The target was a four helix bundle protein from Crocinitomicaceae.

Target sequence: MKPNKEILQAKIDARHYSRELIRDVFQATEHFPKNDPERIASQLRKKVLSASSFLAHGTVKHDVDEQKQDLLIVMGELREVLKFITIAHHLRYATDLEKSKVRNSISNVINALDKLVISLGGFE

Starting nanobody sequence (numbered sequentially, not by an antibody scheme): QVQLVESGGGLVQVGGSLRLSCVVSGSISDNYNIGWYRQAPGKRREMVADINWIGDLRYAGSVKGRFTISRDNAKKTSYLQMNNVKPEDTGVYYCRLIYLRLYWGQGTQVTVSS

Structure prediction before any mutation:
Amino acid sequence: MKPNKEILQAKIDARHYSRELIRDVFQATEHFPKNDPERIASQLRKKVLSASSFLAHGTVKHDVDEQKQDLLIVMGELREVLKFITIAHHLRYATDLEKSKVRNSISNVINALDKLVISLGGFE
Amino acid sequence: QVQLVESGGGLVQVGGSLRLSCVVSGSISDNYNIGWYRQAPGKRREMVADINWIGDLRYAGSVKGRFTISRDNAKKTSYLQMNNVKPEDTGVYYCRLIYLRLYWGQGTQVTVSS
């Protein structure tokens, strides 16, 4: 059975927005203070790279259970990216614009994953 | 075991307002997406509005500027405020929740009369 065009497009969109999110996080954290005792920059970078890695794995697998497990991890890592960029903004490490770009890229990934789930009929 | 219960439907005059509610019950984290769909007689179910778990909103072009979706995570409730309703807004309104699974409510009827 051939993949539905909607499923393929949702996977392409999710990967695209994941790359945008990585870019936004690395650009924002480049300007964080060198003295960062909570290691917010490294945590942000680690979480976004983890999300991208599991997204890539979860969108190429044919096993629905494995795909579901990877996407659960992606959803969790995205929430952590949002948490840490919000903390960074509170600490004035990140500007309003930098937080906004990261938040918007997270939302675009979420919406692409939403389309994927709908196209697949939901995971059990 | 997630359940969605819609309420607030009924008869409303053209140009009037109505507020729909969808209560989410069961054990689920707050990182779900939730929205409203509608189905008019003889038509396919269509998206009306949704809100993802980060808080970003989407609206169908036909309702933009007239309808407002919101959510209250503390009450586990989504609202659809329908203003300036038109005859074309008549249909059954369904709450839909996505958290890797798709969940649907039973629907609530909205009828716009002239």

All structures and binding outcomes described here were computed predictions, not measurements.

## Round 1: position 96

Changing R to T at position 96, in CDR3, was predicted to leave the nanobody a weaker binder. R96 had formed a salt bridge with target D114, whereas the short, neutral threonine made no lasting contact. Binder Y99 and L100 also lost their packing against target M75 and F123, respectively. The starting sequence remained the working design.

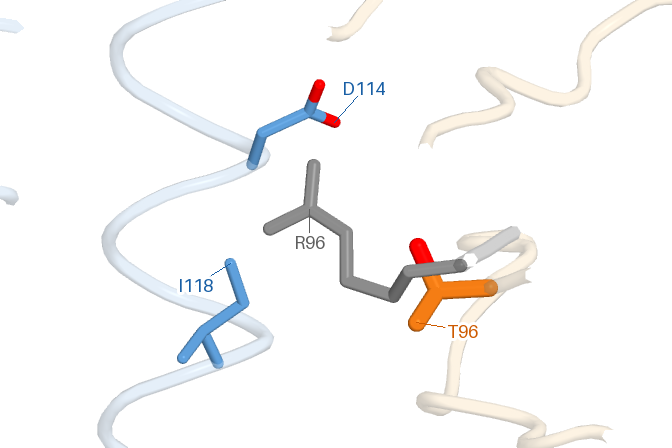
R to T at position 96, with the old side chain in gray, the new one in orange and target D114 and I118 in blue. Here and below, any dashes link polar atoms that lie close in one sampled model; the text counts only contacts that most of the models share.

## Round 2: position 31

Replacement of N to F at position 31, in CDR1, was flagged by the prediction as probably binding tighter than the working design. N31 had only grazed target M75 and R79; the phenylalanine lay against both and against G76. Binder W53 also gained contact with target M75, while some CDR3 contacts changed. The ring probably covered this largely nonpolar patch better than a small amide could. F31 was carried forward.

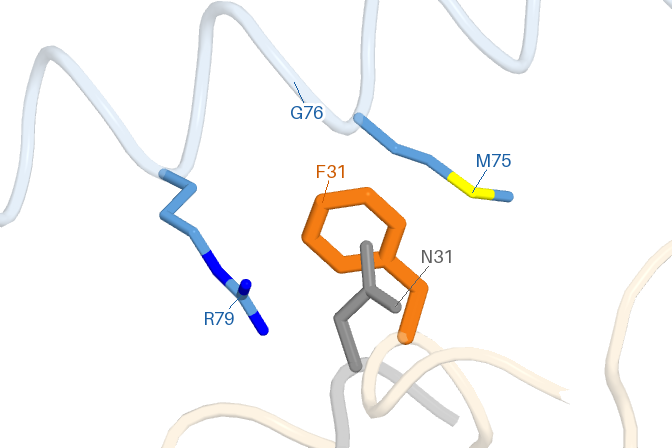
N to F at position 31, with target M75, G76 and R79.

## Round 3: positions 33 and 100

The computed verdict on N to D at position 33 with L to F at position 100 was greatly reduced binding. Binder N33 had hydrogen-bonded to target D114, and L100 had rested against target K68 and L72. The variant could not be placed reliably on the target. Repulsion between the new aspartate and target D114 was a plausible cause, but neither replacement was tested alone.

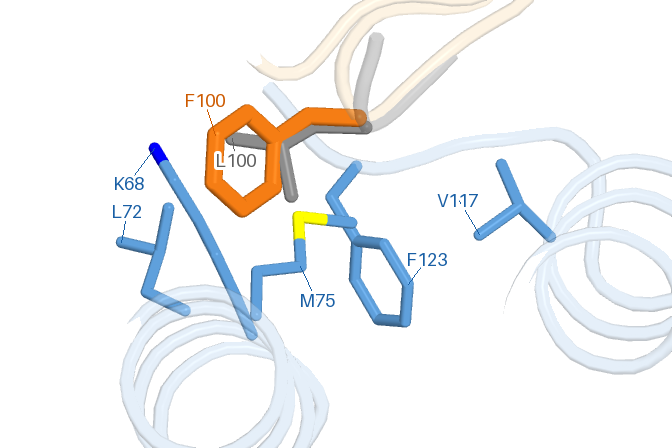
L to F at position 100, overlaid on the earlier pose, with target K68, L72, M75, V117 and F123.

## Round 4: position 52

Following N to S at position 52, in CDR2, the modelled complex showed impaired binding. N52 had hydrogen-bonded to target S107 and N111 and packed against I110. Serine sustained none of these contacts, probably because it was too short to reach the same partners.

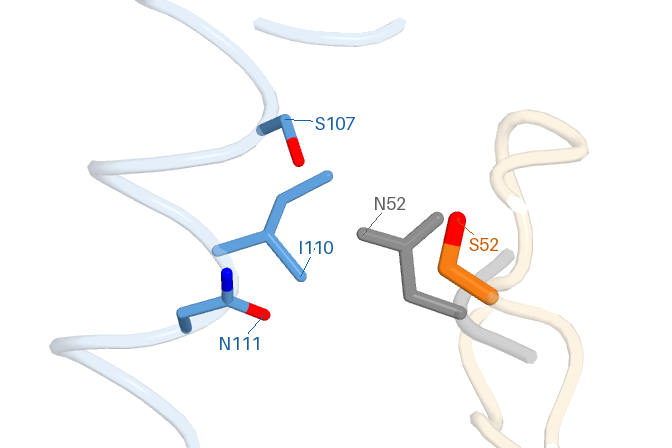
N to S at position 52, with target S107, I110 and N111.

## Round 5: position 52

Changing N to Y at position 52 was predicted to make the nanobody a much weaker binder. No dependable binding geometry emerged. The bulky ring presumably did not fit where the asparagine amide had bonded to target S107 and N111.

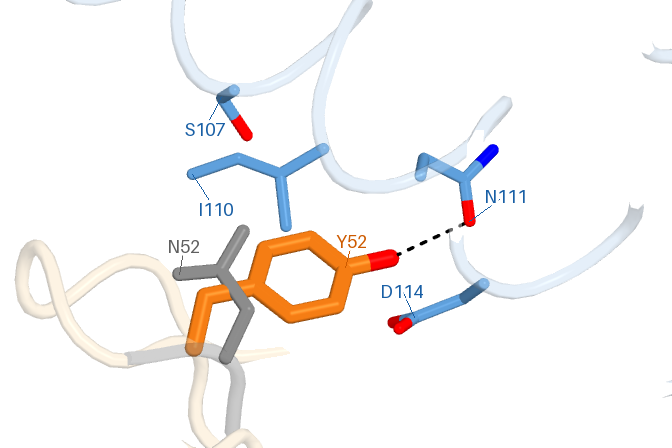
N to Y at position 52, with target S107, I110, N111 and D114.

## Round 6: position 96

The prediction flagged R to Y at position 96 as probably looser than the working design. By this stage R96 only brushed target I118, and tyrosine found no stable partner. So small a contact change explained little, although losing a positive charge near target D114 may have mattered.

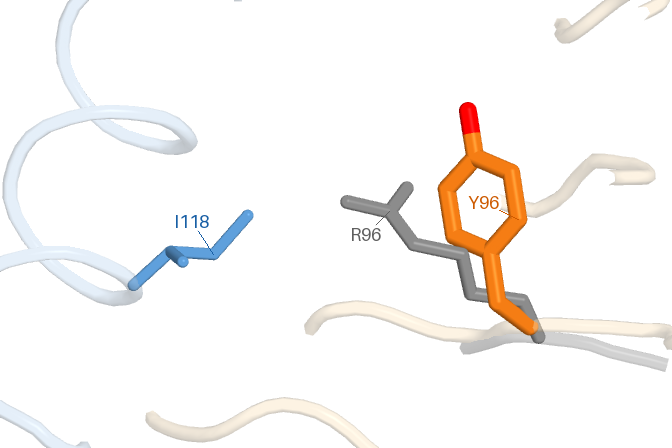
R to Y at position 96, with target I118.

## Round 7: position 31

For F to D at position 31, the predicted verdict was reduced binding. The aspartate formed a salt bridge with target R79 but gave up the ring's packing on M75 and G76. Elsewhere, binder R96 regained its salt bridge with target D114, while binder D50 came close to that like charge. The new ion pairs apparently did not repay the lost nonpolar contact, and F31 was retained.

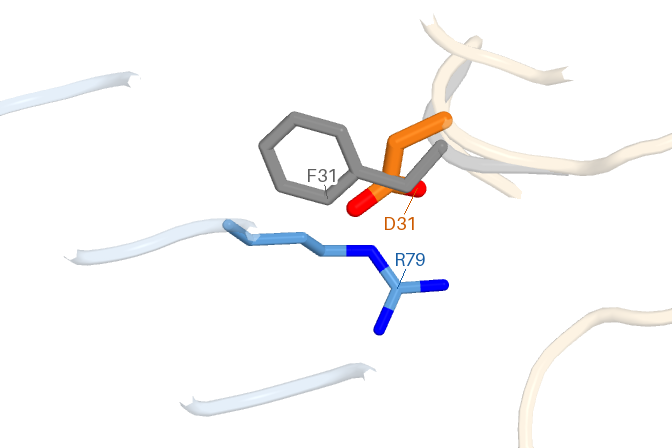
F to D at position 31, with the old binder overlaid on the new pose beside target R79.

## Round 8: position 52

Following N to Q at position 52, predicted binding was severely impaired. The complex had no trustworthy arrangement, even though glutamine retained an amide. Its extra methylene probably put that group out of register with target S107 and N111, suggesting that length mattered here as well as polarity.

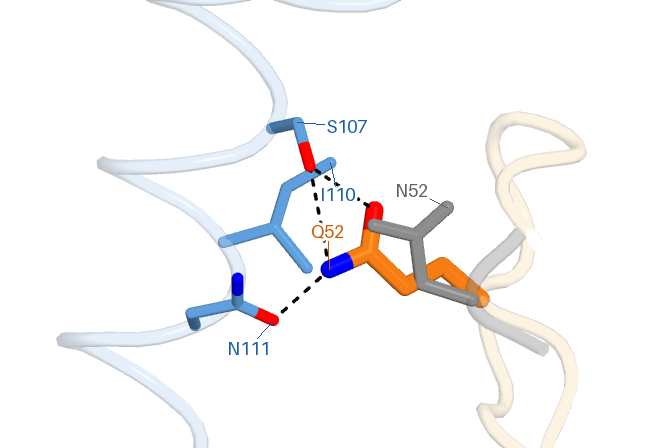
N to Q at position 52, with target S107, I110 and N111.

## Round 9: position 53

Swapping W to N at position 53 was expected to leave a far weaker binder. W53 had spanned target M75, L78, R79 and I110, and without it the nanobody could not be positioned with confidence. A small polar side chain was probably unable to cover this broad, mostly hydrophobic surface.

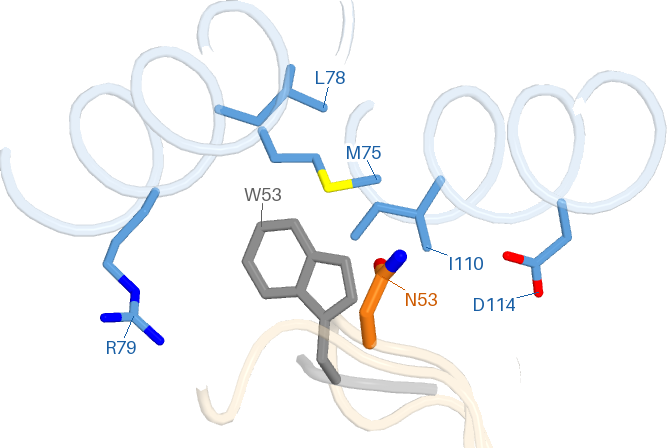
W to N at position 53, overlaid on the earlier pose, with target M75, L78, R79, I110 and D114.

## Round 10: positions 54 and 100

The pairing of I to E at position 54 with L to F at position 100 was predicted to be probably much looser than the working design. Binder I54 had nestled among target L82, R103, I106, S107 and I110, and L100 had touched target K68 and L72. The variant's placement was uncertain. Burying a carboxylate at position 54 was likely costly, but its effect could not be separated from that of F100.

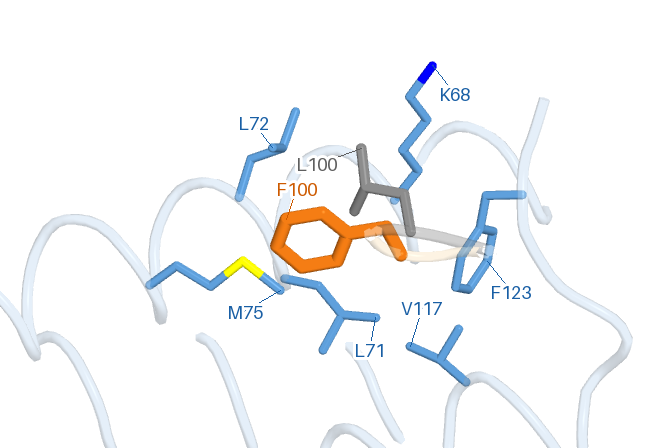
L to F at position 100, overlaid on the earlier pose, with target K68, L71, L72, M75, V117 and F123.

## Round 11: positions 31 and 52

The computed verdict on F to L at position 31 with N to S at position 52 was reduced binding. Leucine still touched target M75 and R79 but missed G76, and serine again lost the hydrogen bonds to target S107 and N111. Because S52 alone had been unfavorable, the contribution of L31 remained unresolved.

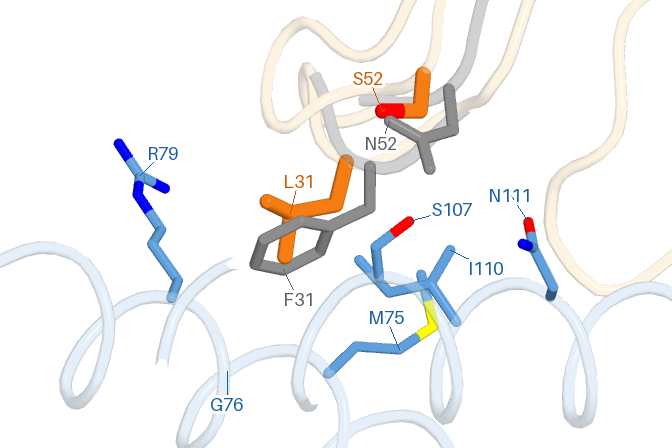
F to L at position 31 and N to S at position 52, with target M75, G76, R79, S107, I110 and N111.

## Round 12: position 57

Following L to A at position 57, in CDR2, the modelled complex showed improved binding. Neither side chain consistently touched the target, although neighboring binder R58 gained contact with target N111. The benefit may have been indirect, and the contacts did not establish its cause. A57 joined F31 in the working design.

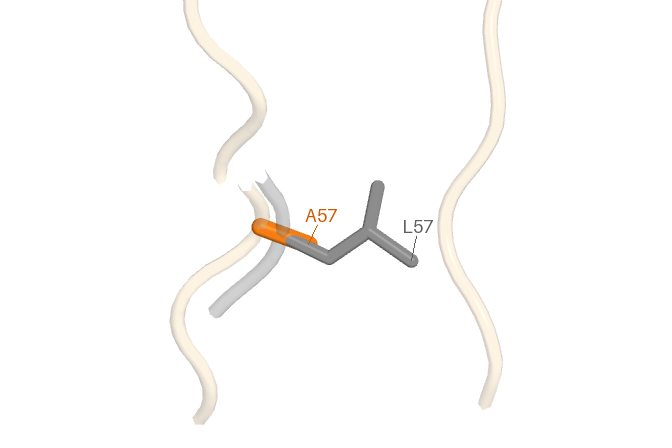
L to A at position 57, with no target residue near enough to be drawn.

## Round 13: position 53

Changing W to Y at position 53 was predicted to weaken the binder. Tyrosine kept contact with target M75 and I110 and hydrogen-bonded to the M75 backbone, but no longer reached L78 or R79. Binder D30 gained a salt bridge with target R79, while binder D50 approached the like-charged target D114. The added polar bonds apparently could not substitute for the larger indole surface.

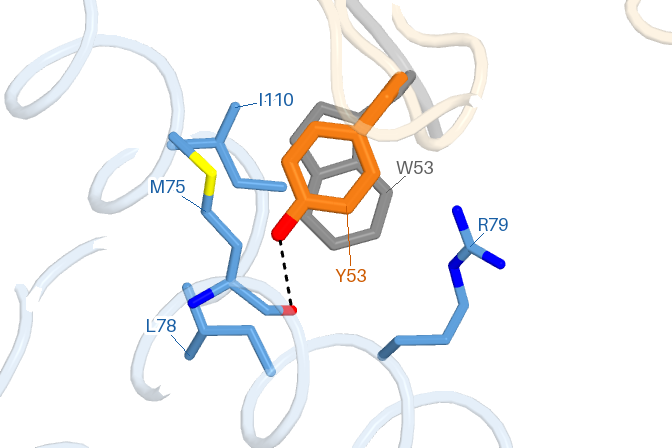
W to Y at position 53, with target M75, L78, R79 and I110.

## Round 14: position 96

The prediction marked R to K at position 96 as probably indistinguishable from the working design. Both side chains made only glancing contact with target I118. Since neutral threonine and tyrosine had fared worse, positive charge seemed more important here than exact shape. R96 was kept.

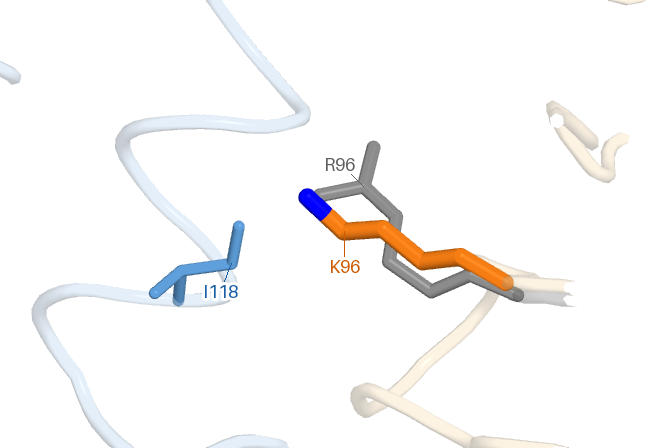
R to K at position 96, with target I118.

## Round 15: positions 53 and 54

For W to I at position 53 with I to Q at position 54, the predicted verdict was sharply reduced binding. The nanobody adopted a different pose, with I53 against target R103 and S107, and Q54 against target N104. Neither position still met target I110, suggesting that the original hydrophobic pair had helped set the binding orientation.

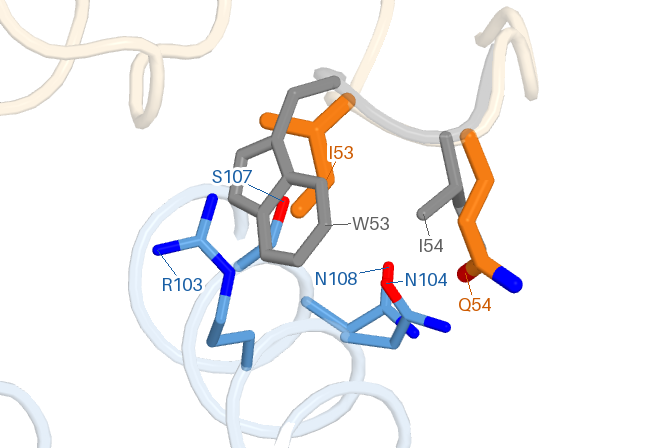
W to I at position 53 and I to Q at position 54, with the old binder overlaid on the new pose beside target R103, N104, S107 and N108.

## Round 16: position 54

Following I to D at position 54, the complex showed greatly impaired predicted binding. The aspartate formed a salt bridge with target R103 but lost the isoleucine's packing, including that on target L82, I106 and I110, and its backbone hydrogen bond to R103. The pose shifted, bringing binder W53 onto target L82 and I106. As at position 31, an ion pair seemed a poor exchange for nonpolar burial.

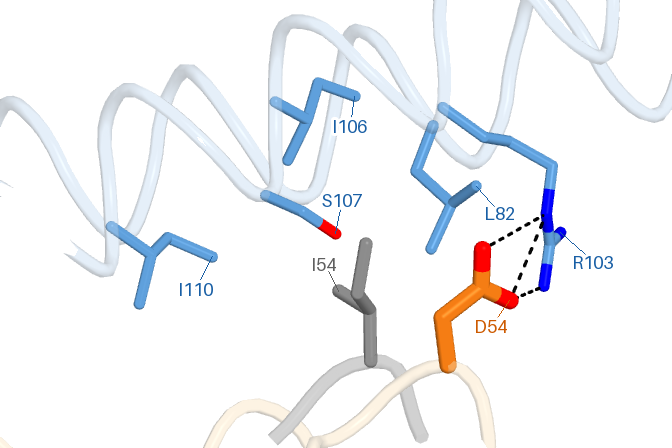
I to D at position 54, with target L82, R103, I106, S107 and I110.

## Round 17: position 98

Swapping I to L at position 98, in CDR3, was predicted to leave a weaker binder. Leucine maintained contact with target D114 and I118 but lost V117. The two side chains being isomers, the difference probably lay in where they branched. I98 stayed in the working design.

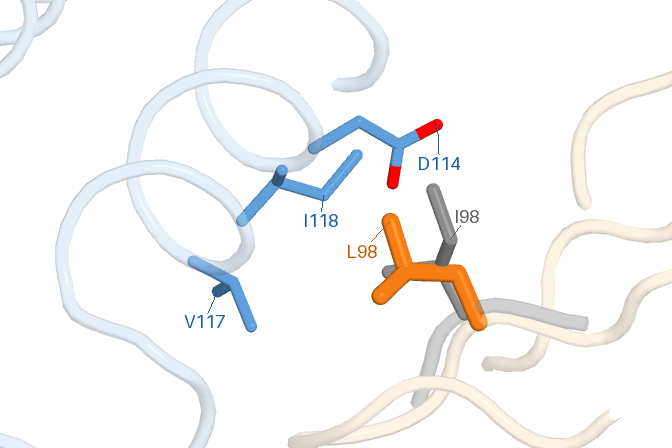
I to L at position 98, with target D114, V117 and I118.

## Round 18: positions 33 and 98

The prediction flagged N to R at position 33 with I to V at position 98 as probably tighter than the working design. Where N33 had hydrogen-bonded to target D114, arginine formed a salt bridge with it and a hydrogen bond to target N111. Valine, β-branched like isoleucine, kept contact with target V117 and I118 but not D114. Binder L102 gained packing on target I118 and G121, while binder D56 and R58 lost some packing. Charge complementarity was a plausible explanation, but neither replacement was isolated. Both were carried forward.

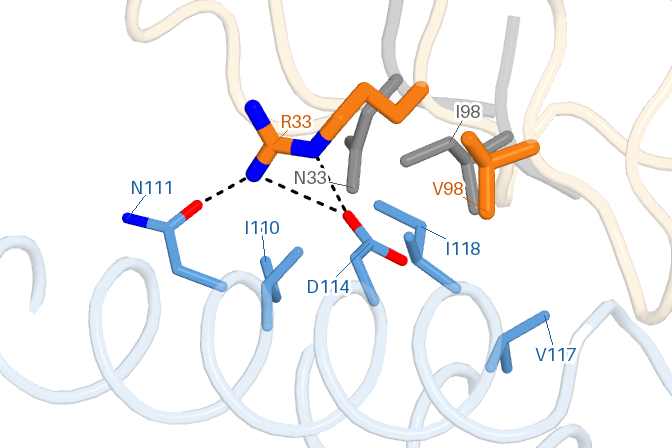
N to R at position 33 and I to V at position 98, with target I110, N111, D114, V117 and I118.

## Final design and target preferences

The best design overall carried F31, R33, A57 and V98. It was predicted to bind far better than the starting nanobody, with a confidently modelled interface.

Final sequence: QVQLVESGGGLVQVGGSLRLSCVVSGSISDFYRIGWYRQAPGKRREMVADINWIGDARYAGSVKGRFTISRDNAKKTSYLQMNNVKPEDTGVYYCRLVYLRLYWGQGTQVTVSS

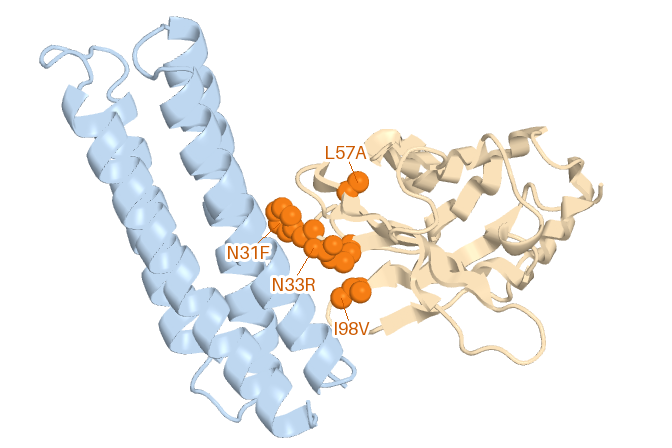
The final complex, with the target in pale blue, the binder in pale orange and side chains differing from the start as orange spheres.

The predictions favored an interface built around binder CDR2. Position 52 called for asparagine, whose amide met target S107 and N111. Position 53 called for the broad ring of tryptophan across target M75, L78, R79 and I110, and position 54 for a hydrophobic side chain such as isoleucine against target L82, I106 and I110. Binder D56 paired with target R103, although it was never varied.

Around this core, the predictions favored an aromatic ring at binder position 31, alanine over leucine at 57, a positive charge at 96, and arginine at 33 facing target D114 together with a β-branched residue at 98. Binder L100 lay against target K68 and L72; phenylalanine there was tried only in unfavorable pairs. The predictions disfavored resizing position 52, shrinking position 53, and trading hydrophobic packing at 31 or 54 for salt bridges to the target's arginines.